Side-chain replacements in a nanobody against an Actinomycetota N-acetyltransferase domain-containing protein

The target, an N-acetyltransferase domain-containing protein from Actinomycetota: MPLLVDPVIAPEQFSNTTQPTLRTDVIVLRPWTERDAAAIVAAYQEPAIQRWHVRAMTSAEALHWILDAHTSWSEGTAASWAVEVDGAMAGRMTLKLQPAFGGAVASYWTCRWASGRGIAPRGLIAATSWAFEAGFHRIELEHSTANPASCRVAAKAGFEAEGTRRSAMLHADGWHDMHVHARIAGGR

The starting nanobody (VHH): EVQLLESGGGEVQPGGSLRLSCAASGFTFSKYFMSWYRQAPGKQREWVSIISPRGLTAYAESVKGRFTISRDNAKNTLYLQMSSLRAEDTAVYYCARVERGSFLSPNYKIYLYWGQGTLVTVKP

Predicted starting complex, target first:
């Protein structure tokens, strides 16, 4: 069935490509490797991460997750990076991709040992810059209204607030309202 | 109806090799992660190895360097090449189709569809 609008980005654009490493003066965003599995398991044991990213993992689940991240890149459905500081995994930066619509949704966390160092906003800026260069038009992020730190990360990364989605996501303590922020290619 | 039929098990001397096969039918094999698990007598089923649709692999530490998982998408077949076998590798080996969990789901789970199993015995 033909569409009235062509896909903004062909999903196969990422097939048979290597996910890039994004380098800045402070952090590196690199593809996940199996050596990250222990650090991922440890990160998902942190209460602060579990508060907003409601999951835990075994070592086998972390290894499967890493392979799923690589597969998602090849399918054009996600770009997920390990955020590295001084040679150690310090966080996650993921864009859920909708290439046909030119959109993406950001999700991220920072390990406690690396918190308070501007890691998340730097990672979000780098990932967003990559996405705009790749042809994405609109990058969104959402966070619980109870999570003001994520609101500050969005602001520092140049995201504009767009509103609140009422009772939009279930957390361990119940349903949360979600703030929506976005950035648009070309500075709009 | 999903079917996973393992074969290639048997008795082997320590240090020997075996190749396990898993014939798959009833689903689009090439789209799924596939995995090997094993269960020794009196133990819980444990993960051995996993392979993605495109051939990326991961291994449990206990088998890394000795076992190789592979797949032939044209033949809908999963393989496990086992070498340098040890007594502790004695187990029933199971082929499993892995339901791909949502990569970012709050409730990430691995759902498995199991085969029948094939017995590998490493003789003393």

The site centred on the target's helical stretch from Ala60 to Glu75, which offered hydrophobic side chains (Leu63, Ile66, Leu67) beside polar and acidic ones (His64, Asp68, Thr71, Glu75). Nearby strands and loops, along with Glu34, completed it. The nanobody met this surface with all three CDRs and some framework residues. Numbering here runs sequentially along each chain and follows no antibody scheme.

All structures and effects on binding were computed from a model's assessment of the interface, not measured. Each mutant was made from the best design so far, called the template.

Mutant 1. F33Y added a hydroxyl to a CDR1 ring that lay against the target's His64, Leu67, Asp68 and Thr71. The mutant was predicted to bind worse. It could not be placed reliably on the target, so a lack of room for the hydroxyl was only a possible explanation.

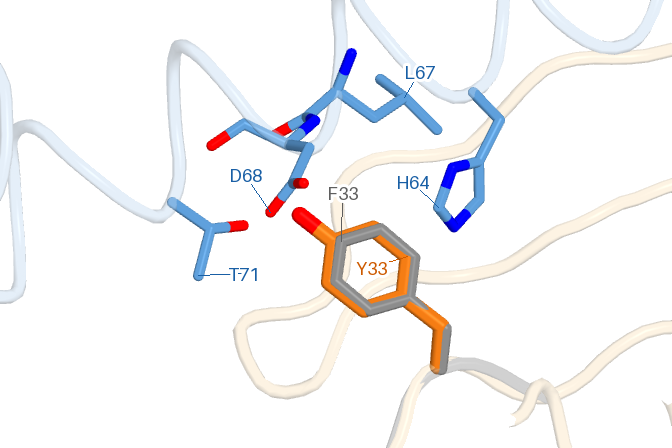
F33Y laid onto the template's pose near target His64, Leu67, Asp68 and Thr71, with the old side chain gray, the new one orange and target residues blue. In every panel, a dashed line is a polar contact in that particular model; the description keeps to bonds found in a majority of the models.

Mutant 2. V98Y put a large aromatic in place of a CDR3 valine that touched the target's His64. This replacement was expected to hurt. No trustworthy binding arrangement emerged, and tyrosine may have been too bulky to sit so near the helix.

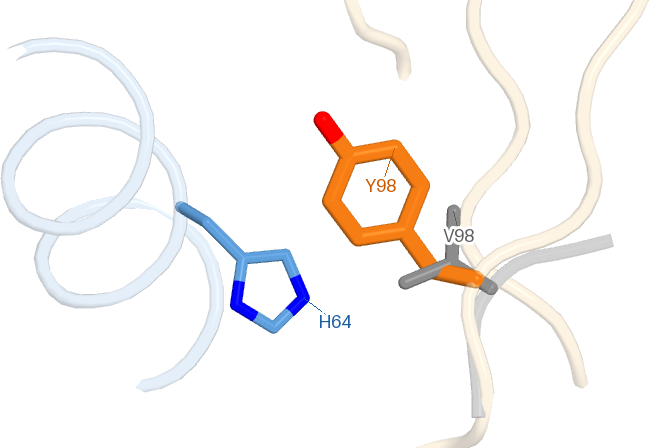
V98Y beside target His64.

Mutant 3. R100E reversed the charge of a CDR3 arginine that formed salt bridges with the target's Asp68 and Glu75. Predicted binding was worse. The new contacts were uncertain, but a carboxylate facing two others would probably turn attraction into repulsion.

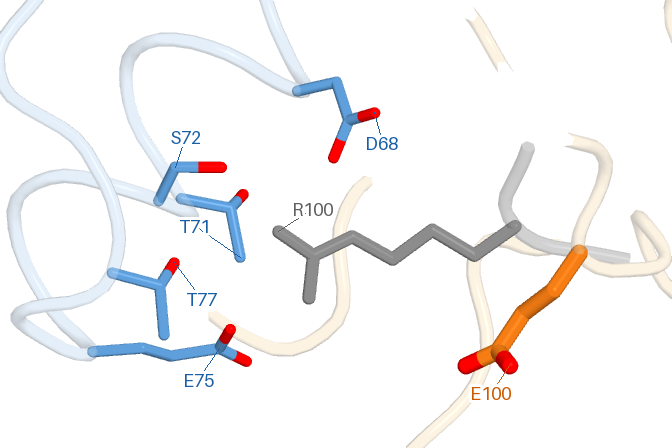
R100E laid onto the template's pose, near target Asp68, Ser72 and Glu75.

Mutant 4. R100Q exchanged the same arginine, the partner of target Asp68 and Glu75, for a neutral amide. It too was expected to hurt, and the complex was poorly defined. Glutamine can donate hydrogen bonds but cannot form salt bridges, which suggested that avoiding repulsion was not enough.

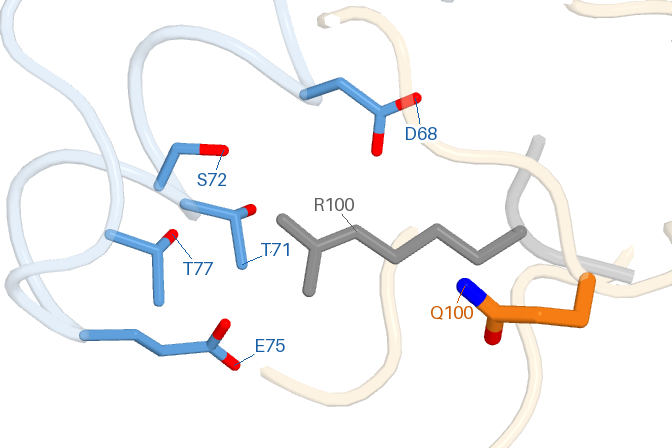
R100Q with target Asp68, Thr71, Ser72 and Glu75.

Mutant 5. A58F enlarged a CDR2 alanine that only grazed the target's Leu63 and Leu67. The mutant was predicted to bind better and became the template. Phe58 rested against target Glu34, Leu63, Ile66 and Leu67, while the binder's Ile50 and Leu56 also gained contact with Leu67. The ring probably covered a hydrophobic patch that a methyl group had left exposed.

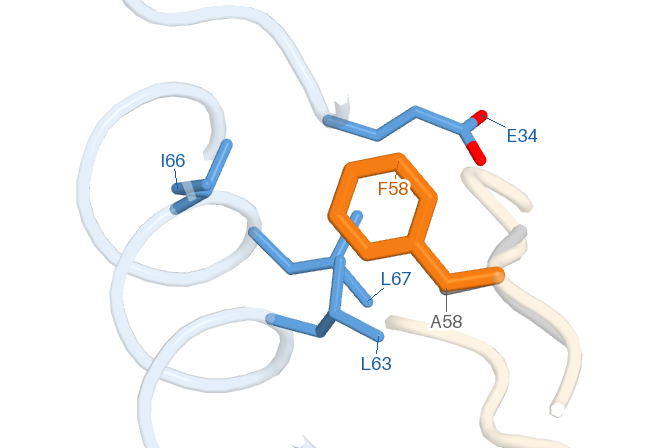
A58F with target Glu34, Leu63, Ile66 and Leu67.

Mutant 6. F33Y was tried on the template carrying Phe58, where Phe33 touched the target's Leu67 and Asp68. Once more the prediction was for worse binding, with no dependable placement. The gain at position 58 apparently did not make tyrosine acceptable here.

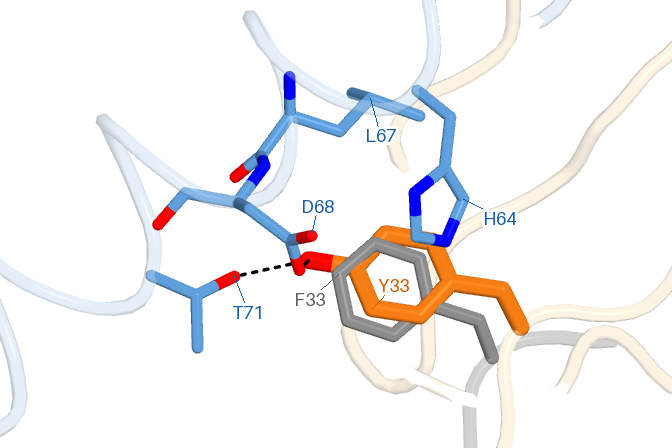
F33Y with target His64, Leu67, Asp68 and Thr71.

Mutant 7. F58W widened the ring that covered the target's Glu34, Leu63, Ile66 and Leu67. The replacement was expected to hurt badly. The model could not settle on a complex, perhaps because the larger indole did not fit where a phenyl ring had.

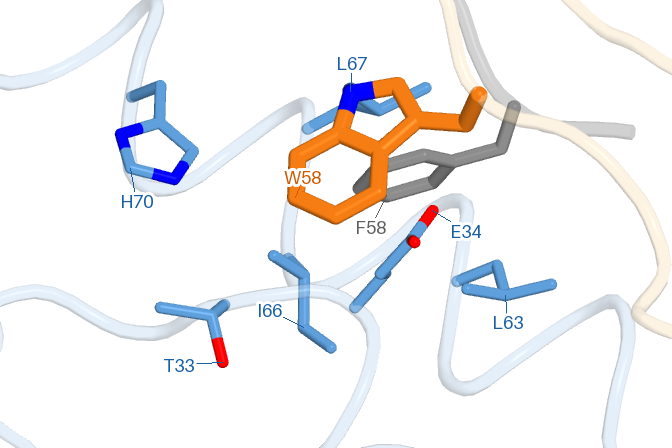
F58W among target Glu34, Leu63, Ile66, Leu67 and His70.

Mutant 8. I50Y replaced a CDR2 isoleucine that sat against the target's His64 and Leu67. This mutant was predicted to bind worse. Its contacts could not be read with confidence, though a long, rigid side chain may have crowded the cluster around Leu67.

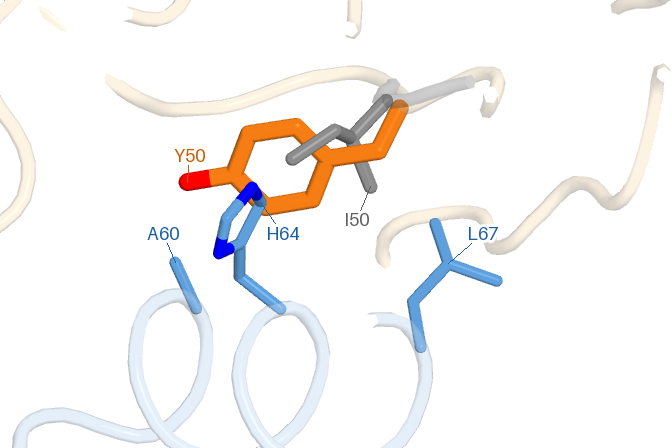
I50Y near target Ala60, His64 and Leu67.

Mutant 9. R100W put an indole where the template's arginine lay along target Asp68 and paired with its charge. Binding was predicted to be far worse, and the nanobody's position was uncertain. Extra surface seemed to be no substitute for a positive charge at this acidic spot.

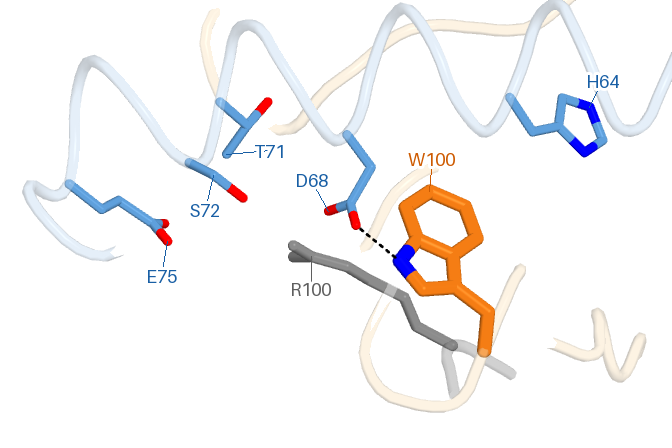
R100W with target His64, Asp68, Thr71 and Glu75.

Mutant 10. S52G removed a CDR2 side chain that only brushed the target's Thr71. The change was expected to help, and Gly52 joined Phe58 in the template. Glycine made just a marginal contact with target Leu67, so the contacts did not explain the gain. Added backbone freedom might have let the loop settle better.

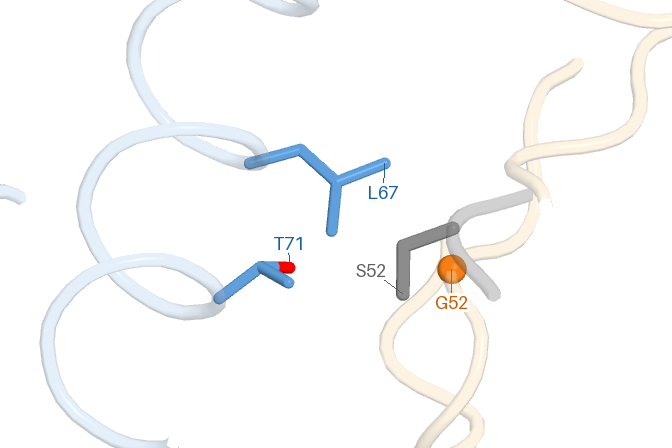
S52G near target Leu67 and Thr71.

Mutant 11. F58I swapped the ring lying on target Glu34, Leu63, Ile66 and Leu67 for a branched aliphatic group. The mutant was predicted to bind far worse. Ile58 kept the other contacts but missed Ile66. Around target His64, the binder's Trp47 lost a hydrogen bond, Tyr108 gained one and Val98 came into contact. Hydrophobicity without the ring's reach and flat shape appeared insufficient.

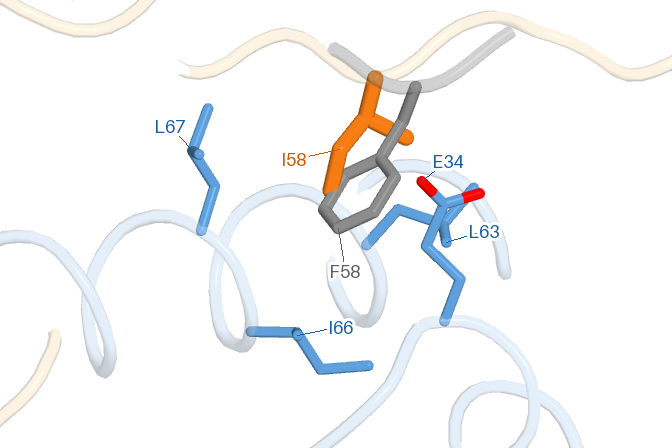
F58I with target Glu34, Leu63, Ile66 and Leu67.

Mutant 12. R100Y replaced an arginine that, in this template, bridged to target Asp68 and Glu75, touched Thr71 and hydrogen-bonded to Ser72. It was expected to hurt greatly. No reliable complex was obtained, and loss of the positive charge was again the likeliest cause.

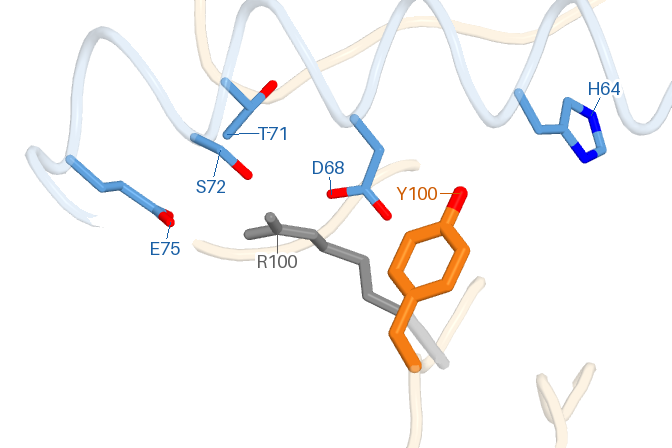
R100Y laid onto the template's pose, near target Asp68, Thr71, Ser72 and Glu75.

Mutant 13. F58L put leucine in place of the phenylalanine contacting target Glu34, Leu63, Ile66 and Leu67. Much worse binding was predicted. The geometry remained unresolved, but leucine may have covered too little of the patch, as isoleucine seemed to.

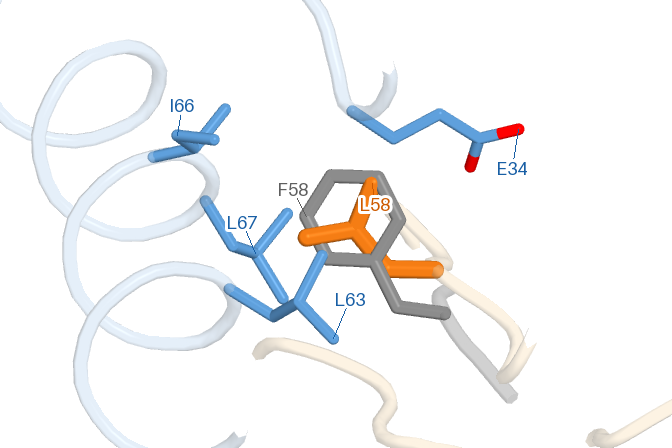
F58L with target Glu34, Leu63, Ile66 and Leu67.

Mutant 14. F33H introduced a smaller, polar ring where phenylalanine met the target's Leu67, Asp68 and Thr71. This mutant was predicted to bind far better, so His33 was carried forward with Gly52 and Phe58. Histidine stayed against Leu67 and Asp68 and formed a hydrogen bond to Thr71. It probably suited this border between hydrophobic and polar surface by supplying a polar partner without extra bulk.

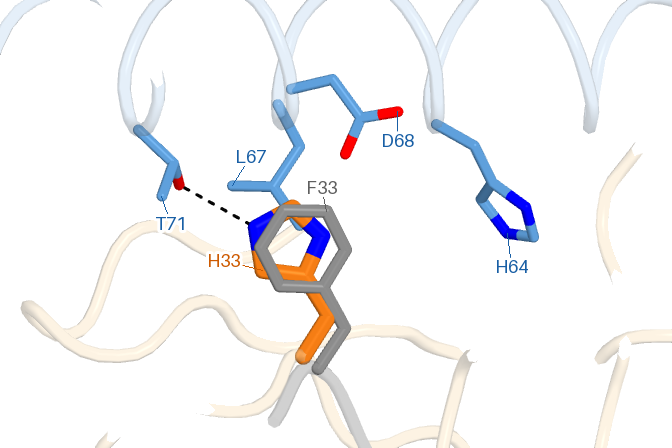
F33H with target His64, Leu67, Asp68 and Thr71.

Mutant 15. H33Y lengthened the side chain that touched target Leu67 and Asp68 and hydrogen-bonded to Thr71. The replacement was expected to hurt severely. Yet Tyr33 contacted His64, Leu67 and Asp68 and hydrogen-bonded to both Asp68 and Thr71. Elsewhere, the binder's Val98 and Tyr108 engaged target His64, while its Trp47 lost packing against His64 and its Pro53 against Thr71. The longer side chain may have disturbed its neighbours' fit at a cost that extra hydrogen bonds could not repay.

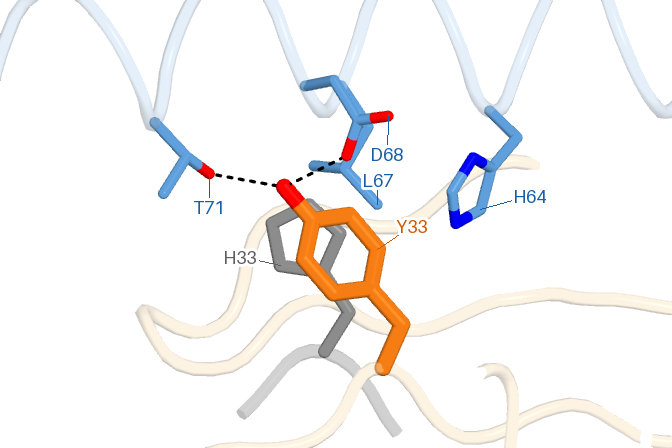
H33Y with target His64, Leu67, Asp68 and Thr71.

Mutant 16. F58L was repeated with His33 present and Phe58 still spanning target Glu34, Leu63, Ile66 and Leu67. It was again predicted to bind far worse. This time the contacts were readable: Leu58 reached Glu34, Leu63 and Leu67 but not Ile66. That matched isoleucine and supported the idea that covering the whole patch mattered.

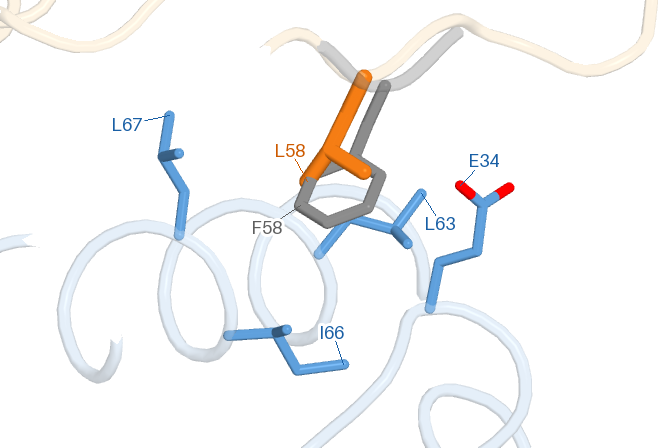
F58L beside target Glu34, Leu63, Ile66 and Leu67.

Mutant 17. L112F changed a CDR3 leucine that had no consistent contact with the target. Predicted binding was about the same, and the template was kept. Phe112 found no lasting partner either, which probably explained the indifference. The binder's Tyr108 gained a backbone hydrogen bond to target Arg55, while its Ile110 lost contact with target Glu61.

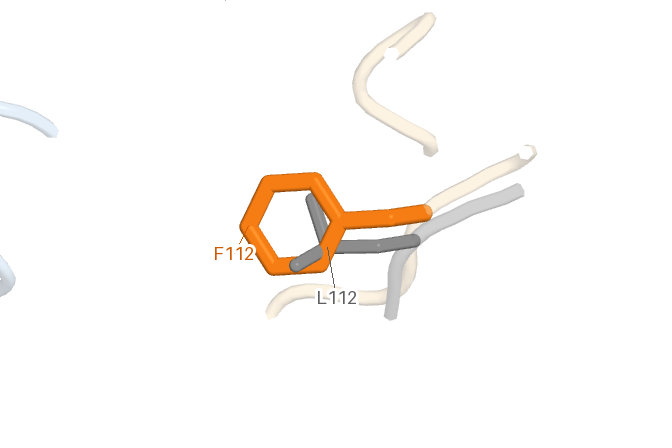
L112F, with no target residue close enough to draw.

Mutant 18. S102Y placed an aromatic at a CDR3 serine that also lacked a regular target partner. It was expected to make little difference and was not kept. Tyr102 did not engage the target consistently. The binder's His33 and Phe103 gained packing against target Thr71 and Ser72 respectively, while its Ser105 lost a backbone hydrogen bond to target Arg55, shifts that may have offset each other.

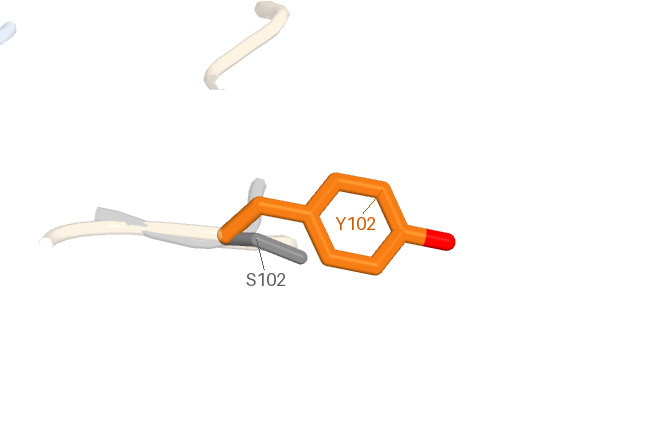
S102Y, with no target residue near enough to be shown.

The best design overall carried F33H+S52G+A58F and was predicted to bind far better than the start, with a confidently modelled interface.

Its sequence: EVQLLESGGGEVQPGGSLRLSCAASGFTFSKYHMSWYRQAPGKQREWVSIIGPRGLTFYAESVKGRFTISRDNAKNTLYLQMSSLRAEDTAVYYCARVERGSFLSPNYKIYLYWGQGTLVTVKP

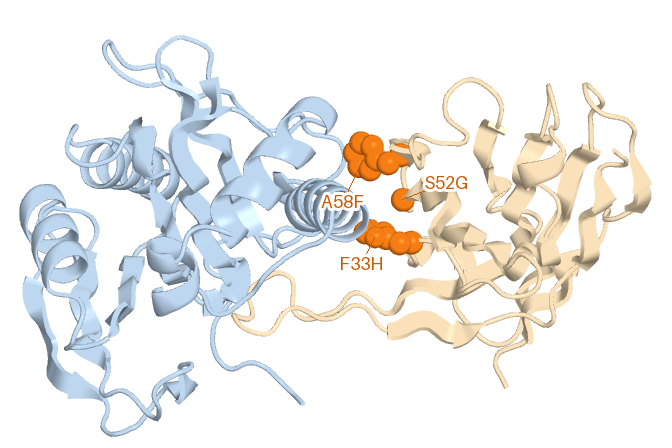
The whole final complex, with the target pale blue, the binder pale orange and the replacements F33H+S52G+A58F as orange spheres.

Overall, the predictions favored a binder that matched both the hydrophobic and the polar parts of the target helix. They preferred phenylalanine at binder position 58 to span Leu63, Ile66 and Leu67, a compact histidine at 33 to hydrogen-bond with Thr71, and arginine at 100 to pair with Asp68 and Glu75. Glycine was favored over serine at 52, for no clear reason.

In the final model, the binder's Trp47, Ile50, Leu56 and Ile110 added hydrophobic cover along the helix, and its Phe103 and Leu104 reached the neighbouring strands. Binder Arg54, Lys64 and Ser105 made polar links to target Asn16, Glu34 and Arg55 respectively. Of these supporting positions, only 50 was varied.

The predictions argued against tyrosine at binder positions 33, 50 and 98, against tryptophan, leucine or isoleucine in place of Phe58, and against giving up the positive charge at 100. Aromatics at 102 and 112, which did not consistently reach the target, offered no expected benefit.